The target is subunit F of a V-type ATP synthase from a Methanomicrobiales archaeon, possibly just one domain of it. In these rotary enzymes, subunit F belongs to the central stalk. The binder is a nanobody, a single small antibody domain that touches its target mostly through three loops, CDR1 to CDR3. Everything here, structures and outcomes alike, comes from computation; no binding has been measured.

Target sequence: MKMAVLGDEDLVWGMMLAGIRKARITKGPDDTREALNEWLRSPEIGVILLAGYAADQVRPFLSTVRKSRRLYPLIIEIRDESRRESNQSDPVGSERMGGTHGEGSHG

Starting nanobody sequence: QVQLVESGGGLVQAGDSLRLSCAASGRTFEDWSMGWFRQAPGKERERVASIRWDGTHTDYADSVKGRFTISRDNAKRTLYLQMNTLKPEDTAVYYCAALVKTAPGYWGQGTQVTVSS

Backbone model:
């Protein structure tokens, strides 16, 4: 079983440094759904690491996948848990929709 | 199939400049995100700089910011790293890397940069 990673530059390049071969920087919600659909059909992939902000952009899709009774792949959302106070890091991917979140980051 | 070939490394003096090139073979170079990484003796490989497929988003490690510039020439299928004001601590093997949409990420073979004091 192999791992795949999908998200922003920091997460994806970081996981490629750690040896993950299936690595993709998402261009947005449609691209995220496309990559997830592709990897869900790949029997060799057991774990997908997904950046938290990208997961948030496709929440209804993820809900459908998690209800489908699949054993694999496991989709793990990666969030920056080093924050205890509001984080002022810039959003990845340059998407802005009122209300900025400070918790988007890689693990 | 994708192949990445680095060139332009060598031995230089502190304060010198050097330009690394990474020639890419394969389709759809314009769709790739790319980066330069380096590994010094006894150290883990680290990201030096990265650039998105369209050239509009670049990132640099703090240690090289203001001295190094990443750029790409899609017509020549080449990624560049201009390294100015080189320091002994920049000594490392430099690797080109690419993220291709539907394929595994790729690493080049690396090129040695040595900066003597």
């Amino acid at each position: 079983m192999k791992m795949a990673v999908l998200g922003d530059e920091d997460l994806v390049w970081g996981m490629m440094l750690a040896g993950i071969r299936k690595a993709r920087i998402t261009k947005g919600p449609d691209d995220t759904r496309e990559a997830l659909n592709e990897w869900l059909r790949s029997p060799e992939i057991g774990v997908i690491l997904l950046a938290g902000y990208a997961a948030d952009q496709v929440r209804p899709f993820l809900s459908t996948v998690r209800k489908s009774r699949r054993l694999y792949p496991l989709i793990i959302e990666i969030r920056d848990e080093s924050r205890r106070e509001s984080n002022q890091s810039d959003p990845v991917g340059s998407e802005r929709m009122g209300g900025t979140h400070g918790e988007g980051s890689h693990g | 199939q994708v192949q990445l070939v680095e060139s332009g490394g060598g031995l230089v003096q502190a304060g010198d400049s050097l330009r690394l090139s990474c020639a890419a073979s394969g389709r759809t170079f314009e769709d790739w995100s790319m980066g330069w990484f380096r590994q010094a003796p006894g150290k883990e490989r680290e990201r030096v700089a990265s650039i998105r497929w369209d050239g509009t988003h670049t990132d640099y490690a703090d240690s090289v910011k203001g001295r190094f510039t990443i750029s790409r020439d899609n017509a020549k299928r080449t990624l560049y790293l201009q390294m100015n004001t080189l320091k002994p601590e920049d000594t490392a093997v430099y690797y080109c890397a690419a993220l291709v949409k539907t394929a595994p990420g790729y690493w080049g073979q690396g090129t040695q940069v040595t900066v003597s004091s």

Residues are numbered sequentially along each chain as shown, not by an antibody scheme.

The modelled site has two characters. One is nonpolar: the target's Val12, Trp13, Met16 and Leu17 on a helix, with Ala23 and Ile25 on a neighboring strand. The other is charged, with Arg21, Lys22, Arg24 and Lys27 supplying positive charge and Glu9 and Asp10 negative. In the starting nanobody, Leu99 in CDR3 covers much of the nonpolar part. Framework residues Phe37, Arg45, Arg47 and Trp107 also contact the helix, and Arg47 forms a salt bridge with the target's Asp10.

Each candidate below carries one or more mutations on the parent, the best design so far.

Q: What happens with aspartate in place of Ser33 in CDR1 and tyrosine in place of Trp53 in CDR2?

A: The pair is favored by the calculation, and both mutations carry forward. Ser33 has only slight contact with the target's Trp13 and Ile25, whereas Asp33 rests against Ile25. Trp53 touches Ile25 and Lys27; Tyr53 keeps just Lys27. A negative charge may suit this lysine-bearing edge, but the two effects can't be separated.

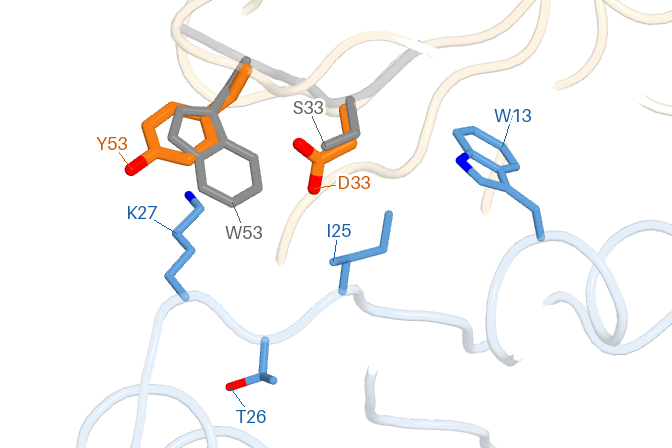
Aspartate at 33 and tyrosine at 53 (orange) over the old side chains (gray), near the target's Trp13, Ile25, Thr26 and Lys27 (blue). Throughout, dashed lines are the polar contacts of just the one model drawn; only those that persist from model to model count as bonds in the text.

Q: How does the parent take glutamate in place of Asp31 in CDR1, together with lysine in place of Leu99 in CDR3?

A: The calculation strongly disfavors this candidate. Asp31 only grazes the target's Lys27, but Leu99 lies against Val12, Trp13, Met16, Ala23 and Ile25. The model finds no reliable placement for either new side chain. A charged lysine is probably a poor match for that nonpolar surface, although the glutamate came with it.

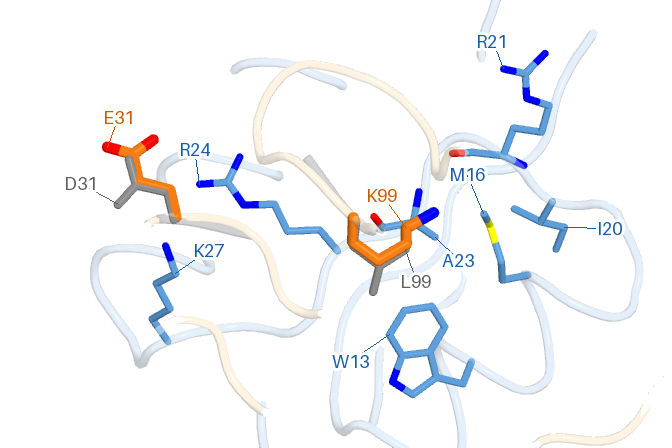
Lysine at 99 and glutamate at 31, laid onto the earlier design's pose, near the target's Trp13, Met16, Ile20, Arg21, Ala23, Arg24 and Lys27.

Q: Arg52 in CDR2 lies against the target's Glu9 and Ile25. What does lysine in place of Arg52 do?

A: It is strongly disfavored by the calculation. Lys52 retains only faint contact with those two residues. Elsewhere, the binder's Asp33 gains a salt bridge with Lys27 and its Arg47 gains one with Glu9, yet neither makes up the difference. Since lysine keeps the positive charge, the lost contact is the likelier problem.

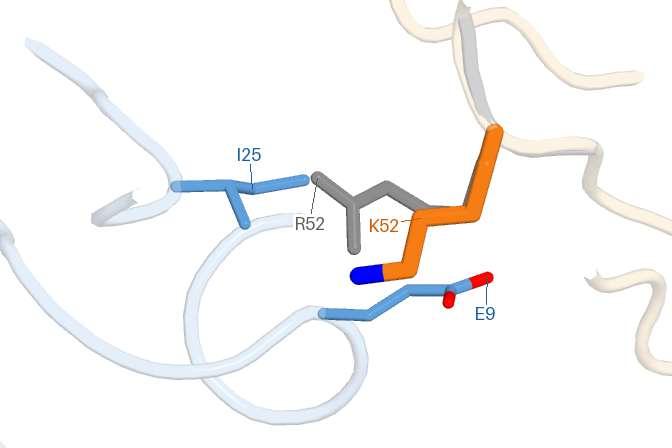
Lysine in place of Arg52, with the old binder laid onto the new pose, near the target's Glu9 and Ile25.

Q: And isoleucine in place of Pro104, a CDR3 residue resting on the target's Arg21?

A: Disfavored by the calculation. Ile104 makes only slight contact with Arg21, Lys22 and Ala23. Nearby, Ala103 gains a backbone pairing with Ala23 and contact with Trp39, while Lys101 loses its contacts with Arg24 and its salt bridge with Glu34. A nonpolar side chain probably has little to offer two positively charged neighbors.

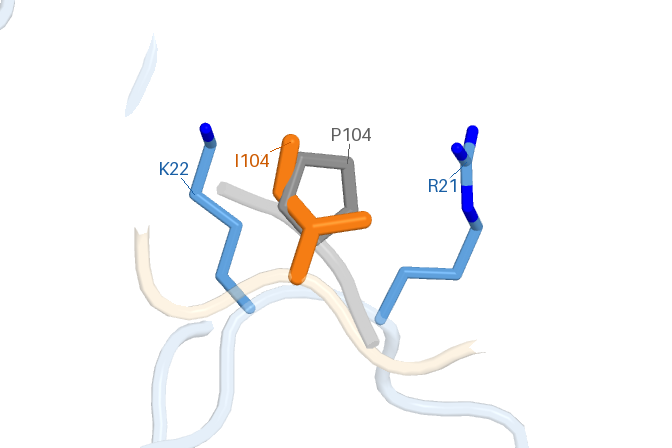
Isoleucine in place of Pro104, near the target's Arg21 and Lys22.

Q: Does the parent accept lysine in place of Asp31 along with isoleucine in place of Leu99?

A: No, the combination is strongly disfavored by the calculation. Ile99 keeps Trp13, Met16, Ala23 and Ile25, losing only Val12. Lys31 has no steady contact, and the binder's Arg52 no longer rests on Glu9. Placing positive charge near the target's Lys27 may be what hurts, but the pair doesn't prove it.

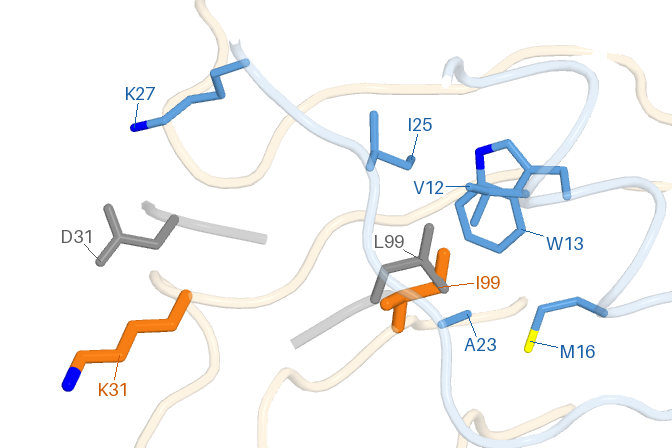
Isoleucine at 99 and lysine at 31, near the target's Val12, Trp13, Met16, Ala23, Ile25 and Lys27.

Q: Tyr106, late in CDR3, only brushes the target's Met16. What follows from lysine in place of Tyr106?

A: The calculation disfavors it strongly. No trustworthy position emerges for Lys106, so its contacts can't be read. So large a drop isn't explained by the slight contact Tyr106 makes.

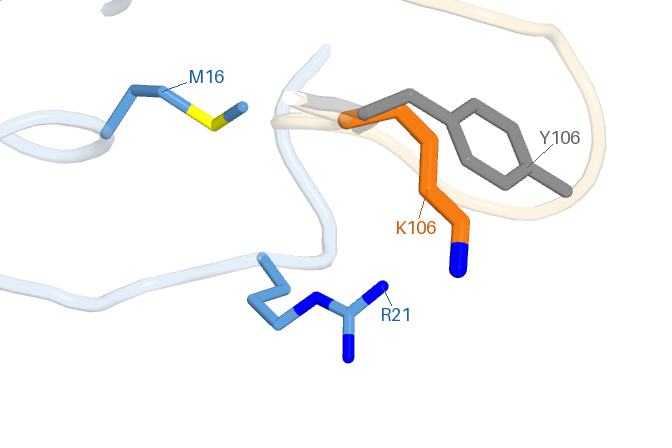
Lysine in place of Tyr106, laid onto the earlier design's pose, near the target's Met16 and Arg21.

Q: What if tyrosine stands in place of Asp33 and phenylalanine in place of Tyr106?

A: This candidate, too, is strongly disfavored by the calculation. Asp33 had rested on the target's Ile25 and Tyr106 had touched Met16 lightly; neither replacement is placed with confidence. Losing the negative charge at 33 may matter, but the two mutations can't be told apart.

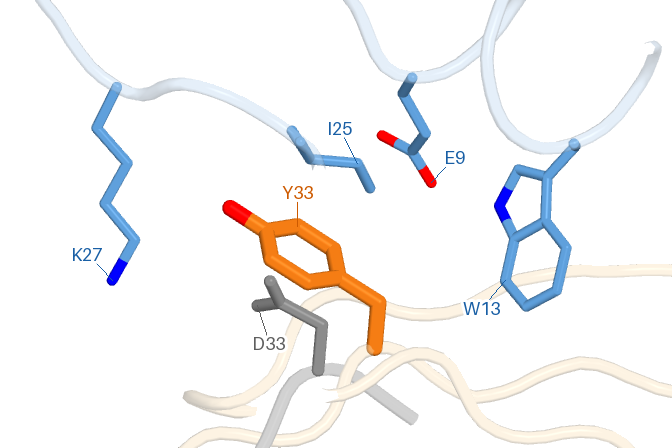
Tyrosine in place of Asp33, near the target's Glu9, Trp13, Ile25 and Lys27.

Q: How do methionine in place of Asp33 and tyrosine in place of Pro104 fare together?

A: They are strongly disfavored by the calculation, despite some new contacts. Met33 still rests on Ile25, and Tyr104 touches Lys22 as well as Arg21. Arg47 gains a salt bridge with Glu9, and Ala103 a backbone pairing with Ala23. Against that, Arg52 leaves Glu9 and Tyr53 leaves Lys27, while Lys101 is no longer close to like-charged Arg24. Loss of the acid at 33 is one possible cause.

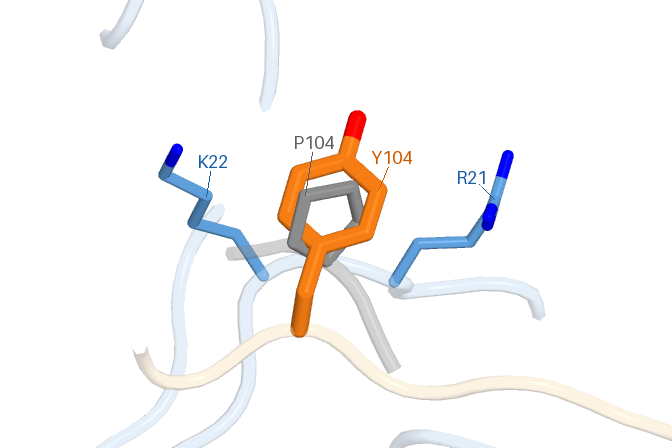
Tyrosine in place of Pro104, near the target's Arg21 and Lys22.

Q: Lys101 in CDR3 lies against the target's Arg24, a like charge, and forms a salt bridge with Glu34. What does tryptophan in place of Lys101 do?

A: The result is strongly disfavored by the calculation. The model doesn't settle on a position for Trp101, so no replacement contacts can be claimed. Its bulk may be hard to accommodate here.

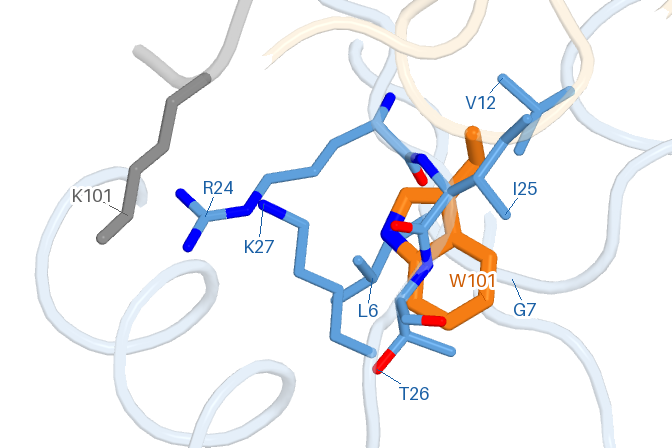
Tryptophan in place of Lys101, laid onto the earlier design's pose, near the target's Leu6, Gly7, Val12, Arg24, Ile25, Thr26 and Lys27.

Q: Can the parent carry tyrosine in place of Asp33 and aspartate in place of Leu99?

A: The calculation strongly disfavors that pairing. Both old residues had contacts, Asp33 with Ile25 and Leu99 across the nonpolar patch, and neither new one has a dependable position. A charge at 99 probably suits that patch badly, though the change at 33 may contribute.

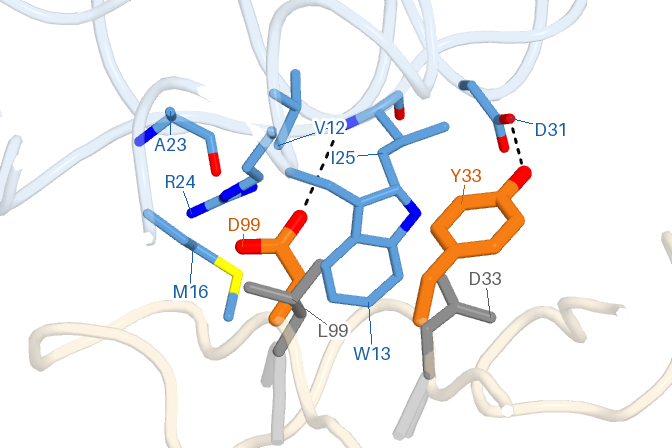
Aspartate at 99 and tyrosine at 33, near the target's Val12, Trp13, Met16, Ala23, Arg24, Ile25 and Asp31.

Q: What about aspartate in place of Pro104?

A: It is favored by the calculation and joins the parent. Where Pro104 rested on Arg21 alone, Asp104 contacts Arg21 and Lys22 and forms a salt bridge with Lys22. As the only mutation, it can take the credit: a negative charge plausibly suits this positive corner.

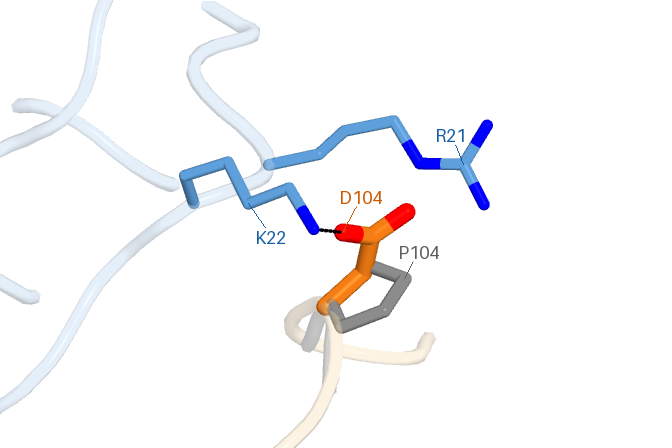
Aspartate in place of Pro104, near the target's Arg21 and Lys22.

Q: Three CDR3 mutations arrive together: isoleucine in place of Leu99, serine in place of Lys101 and serine in place of Ala103. What is the verdict?

A: Favored by the calculation, so all three carry forward. Ile99 keeps every nonpolar contact except Val12. Ser101 only skims Arg24, giving up the Glu34 salt bridge but also the closeness of like charges. Ser103, where alanine had no steady contact, pairs with Ala23 through its backbone, hydrogen-bonds to Arg24 and rests on Trp39. Asp104 loses contact with Arg21. Easing the charge repulsion may help, but no single mutation earns the credit.

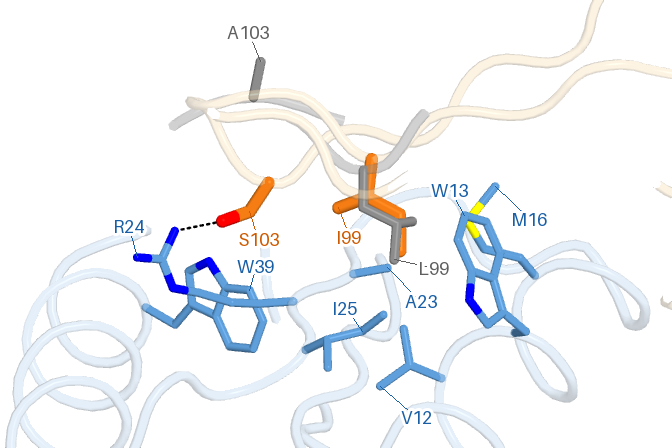
Isoleucine at 99 and serine at 103, near the target's Val12, Trp13, Met16, Ala23, Arg24, Ile25 and Trp39.

Q: Gly105 in CDR3 makes backbone hydrogen bonds with the target's Arg21. What does alanine in place of Gly105 change?

A: Almost nothing: it is neither favored nor disfavored by the calculation, and the parent stays. Ala105 keeps the backbone pairing, loses a further backbone hydrogen bond to Arg21, and gains contact with Met16 and Arg21. The gain and loss may roughly cancel.

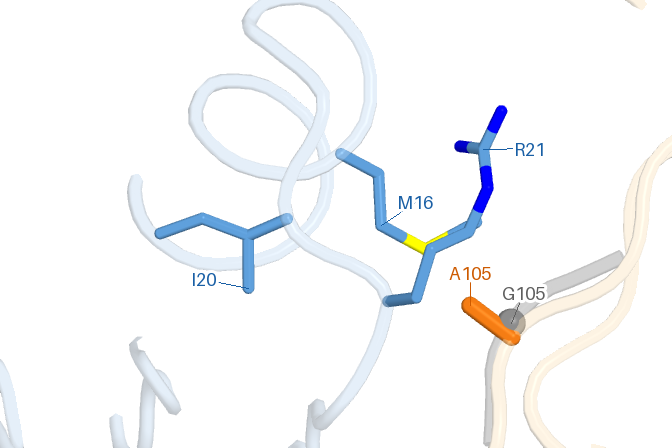
Alanine in place of Gly105, near the target's Met16, Ile20 and Arg21.

Q: How do three aromatics do at once, with phenylalanine in place of Asp33, tyrosine in place of Thr102 and tryptophan in place of Ser103?

A: The set is strongly disfavored by the calculation. Phe33 still rests on Ile25, and Tyr102 loses a faint touch on Lys22. Trp103 keeps the backbone pairing with Ala23 and spreads over Arg24, Ala35, Glu38 and Trp39, but the hydrogen bond to Arg24 is gone. Arg52 also leaves Glu9 and Ile25. Bulk may be disturbing the fit, though which residue is responsible stays open.

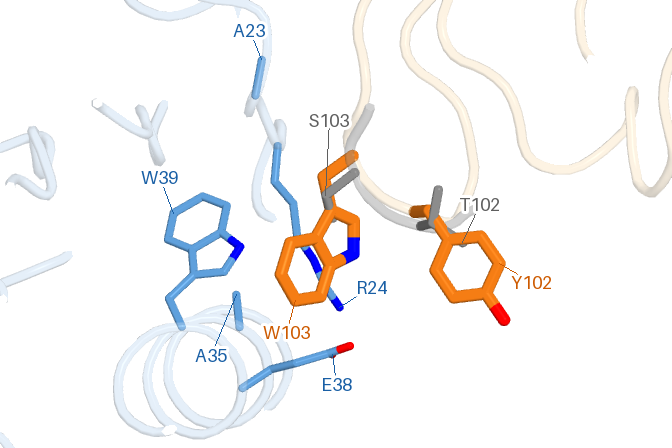
Tryptophan at 103 and tyrosine at 102, near the target's Ala23, Arg24, Ala35, Glu38 and Trp39.

Q: Does leucine in place of Met34, in CDR1, make a difference?

A: The calculation is indifferent, and the parent is kept. Either side chain just grazes the target's Trp13. Both are nonpolar and similar in size, which probably explains the tie.

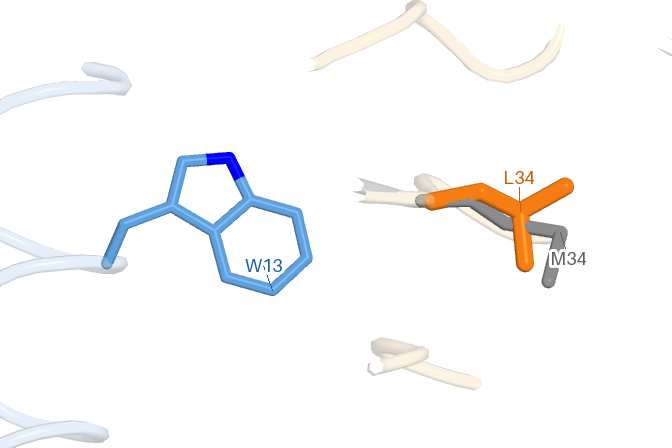
Leucine in place of Met34, near the target's Trp13.

Q: And serine in place of Thr102, which lightly touches the target's Lys22?

A: Again the calculation favors neither version, so the parent stands. Ser102 makes a faint contact with Glu38 instead. Both are small and polar, with little at stake at the interface.

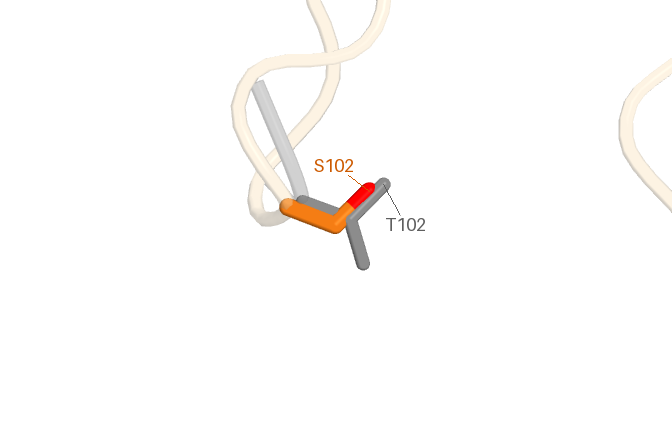
Serine in place of Thr102, with no target residue close enough to be drawn.

Q: Gly35 in CDR1 sits close to the target's Trp13. What does glutamine in place of Gly35 do?

A: It is disfavored by the calculation, even though Gln35 makes fuller contact with Trp13. The binder's Ser50 loses its own contact with that tryptophan. The larger side chain may be crowding a spot that glycine leaves open.

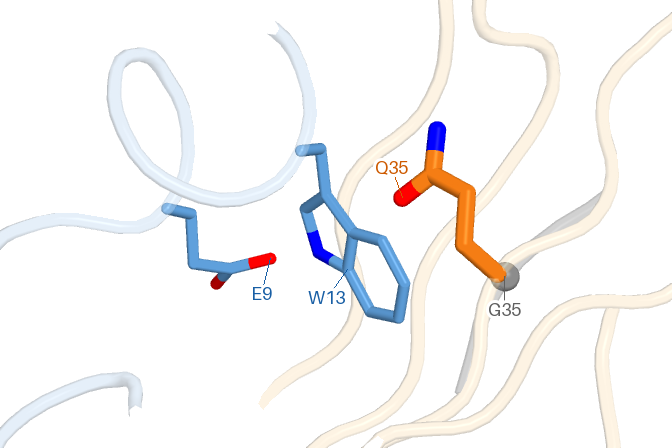
Glutamine in place of Gly35, near the target's Glu9 and Trp13.

Q: What comes of leucine in place of Arg52, isoleucine in place of Thr58 and alanine in place of Gly105?

A: No real change: the trio is neither favored nor disfavored by the calculation, and the parent remains. Leu52 still rests on Glu9 and Ile25 but loses the side-chain hydrogen bond to Ile25's backbone. Position 58 has no steady contact either way, and Ala105 trades a backbone hydrogen bond for contact with Met16. Asp33 gains contact with Trp13, and Arg47 a salt bridge with Glu9. These shifts may balance out.

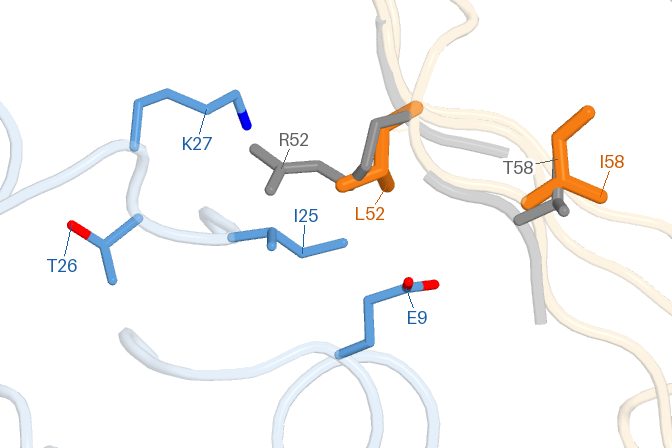
Leucine at 52 and isoleucine at 58, near the target's Glu9, Ile25, Thr26 and Lys27.

The best design overall is therefore the parent with Asp33, Tyr53, Ile99, Ser101, Ser103 and Asp104. It is strongly favored over the starting nanobody by the calculation.

Final nanobody sequence: QVQLVESGGGLVQAGDSLRLSCAASGRTFEDWDMGWFRQAPGKERERVASIRYDGTHTDYADSVKGRFTISRDNAKRTLYLQMNTLKPEDTAVYYCAAIVSTSDGYWGQGTQVTVSS

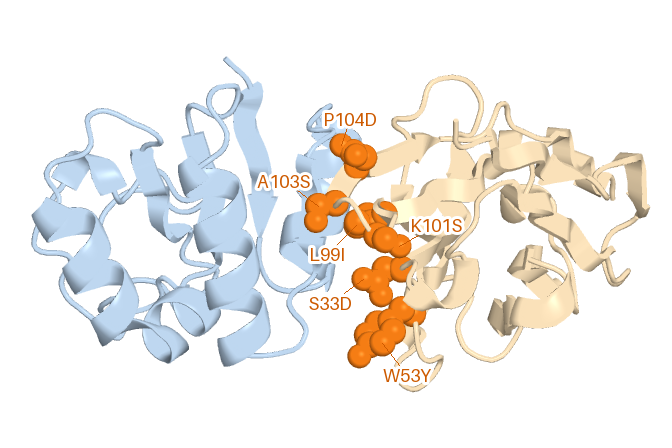
The whole final complex, target pale blue and binder pale orange, with the side chains that differ from the start shown as orange spheres.

What does this target want from a binder? The predictions favor a nonpolar, branched side chain at 99, leucine or isoleucine, against Trp13, Met16, Ala23 and Ile25; both candidates with a charge there fare badly, though each carried a second mutation. At 104, facing Lys22, they favor an acid, the clearest lesson because aspartate was tried alone. Aspartate also looks best at 33, where tyrosine, methionine and phenylalanine all appear in disfavored candidates, always in company.

At 52, the side chain needs to keep its contact with Glu9 and Ile25: arginine does, lysine alone does not, and leucine does within a neutral trio. Small serines at 101 and 103 belong to a favored set, while tryptophan at either position appears in a disfavored candidate. Glycine is preferred to glutamine at 35, and Tyr106 is best left alone. Positions 34 and 102 tolerate close relatives, and 105 accepts alanine. The framework contacts from Phe37, Arg45, Arg47 and Trp107 were never varied, so their importance remains untested. Above all, added contact is no guarantee of a better prediction: bulky residues often gained some and still lost out.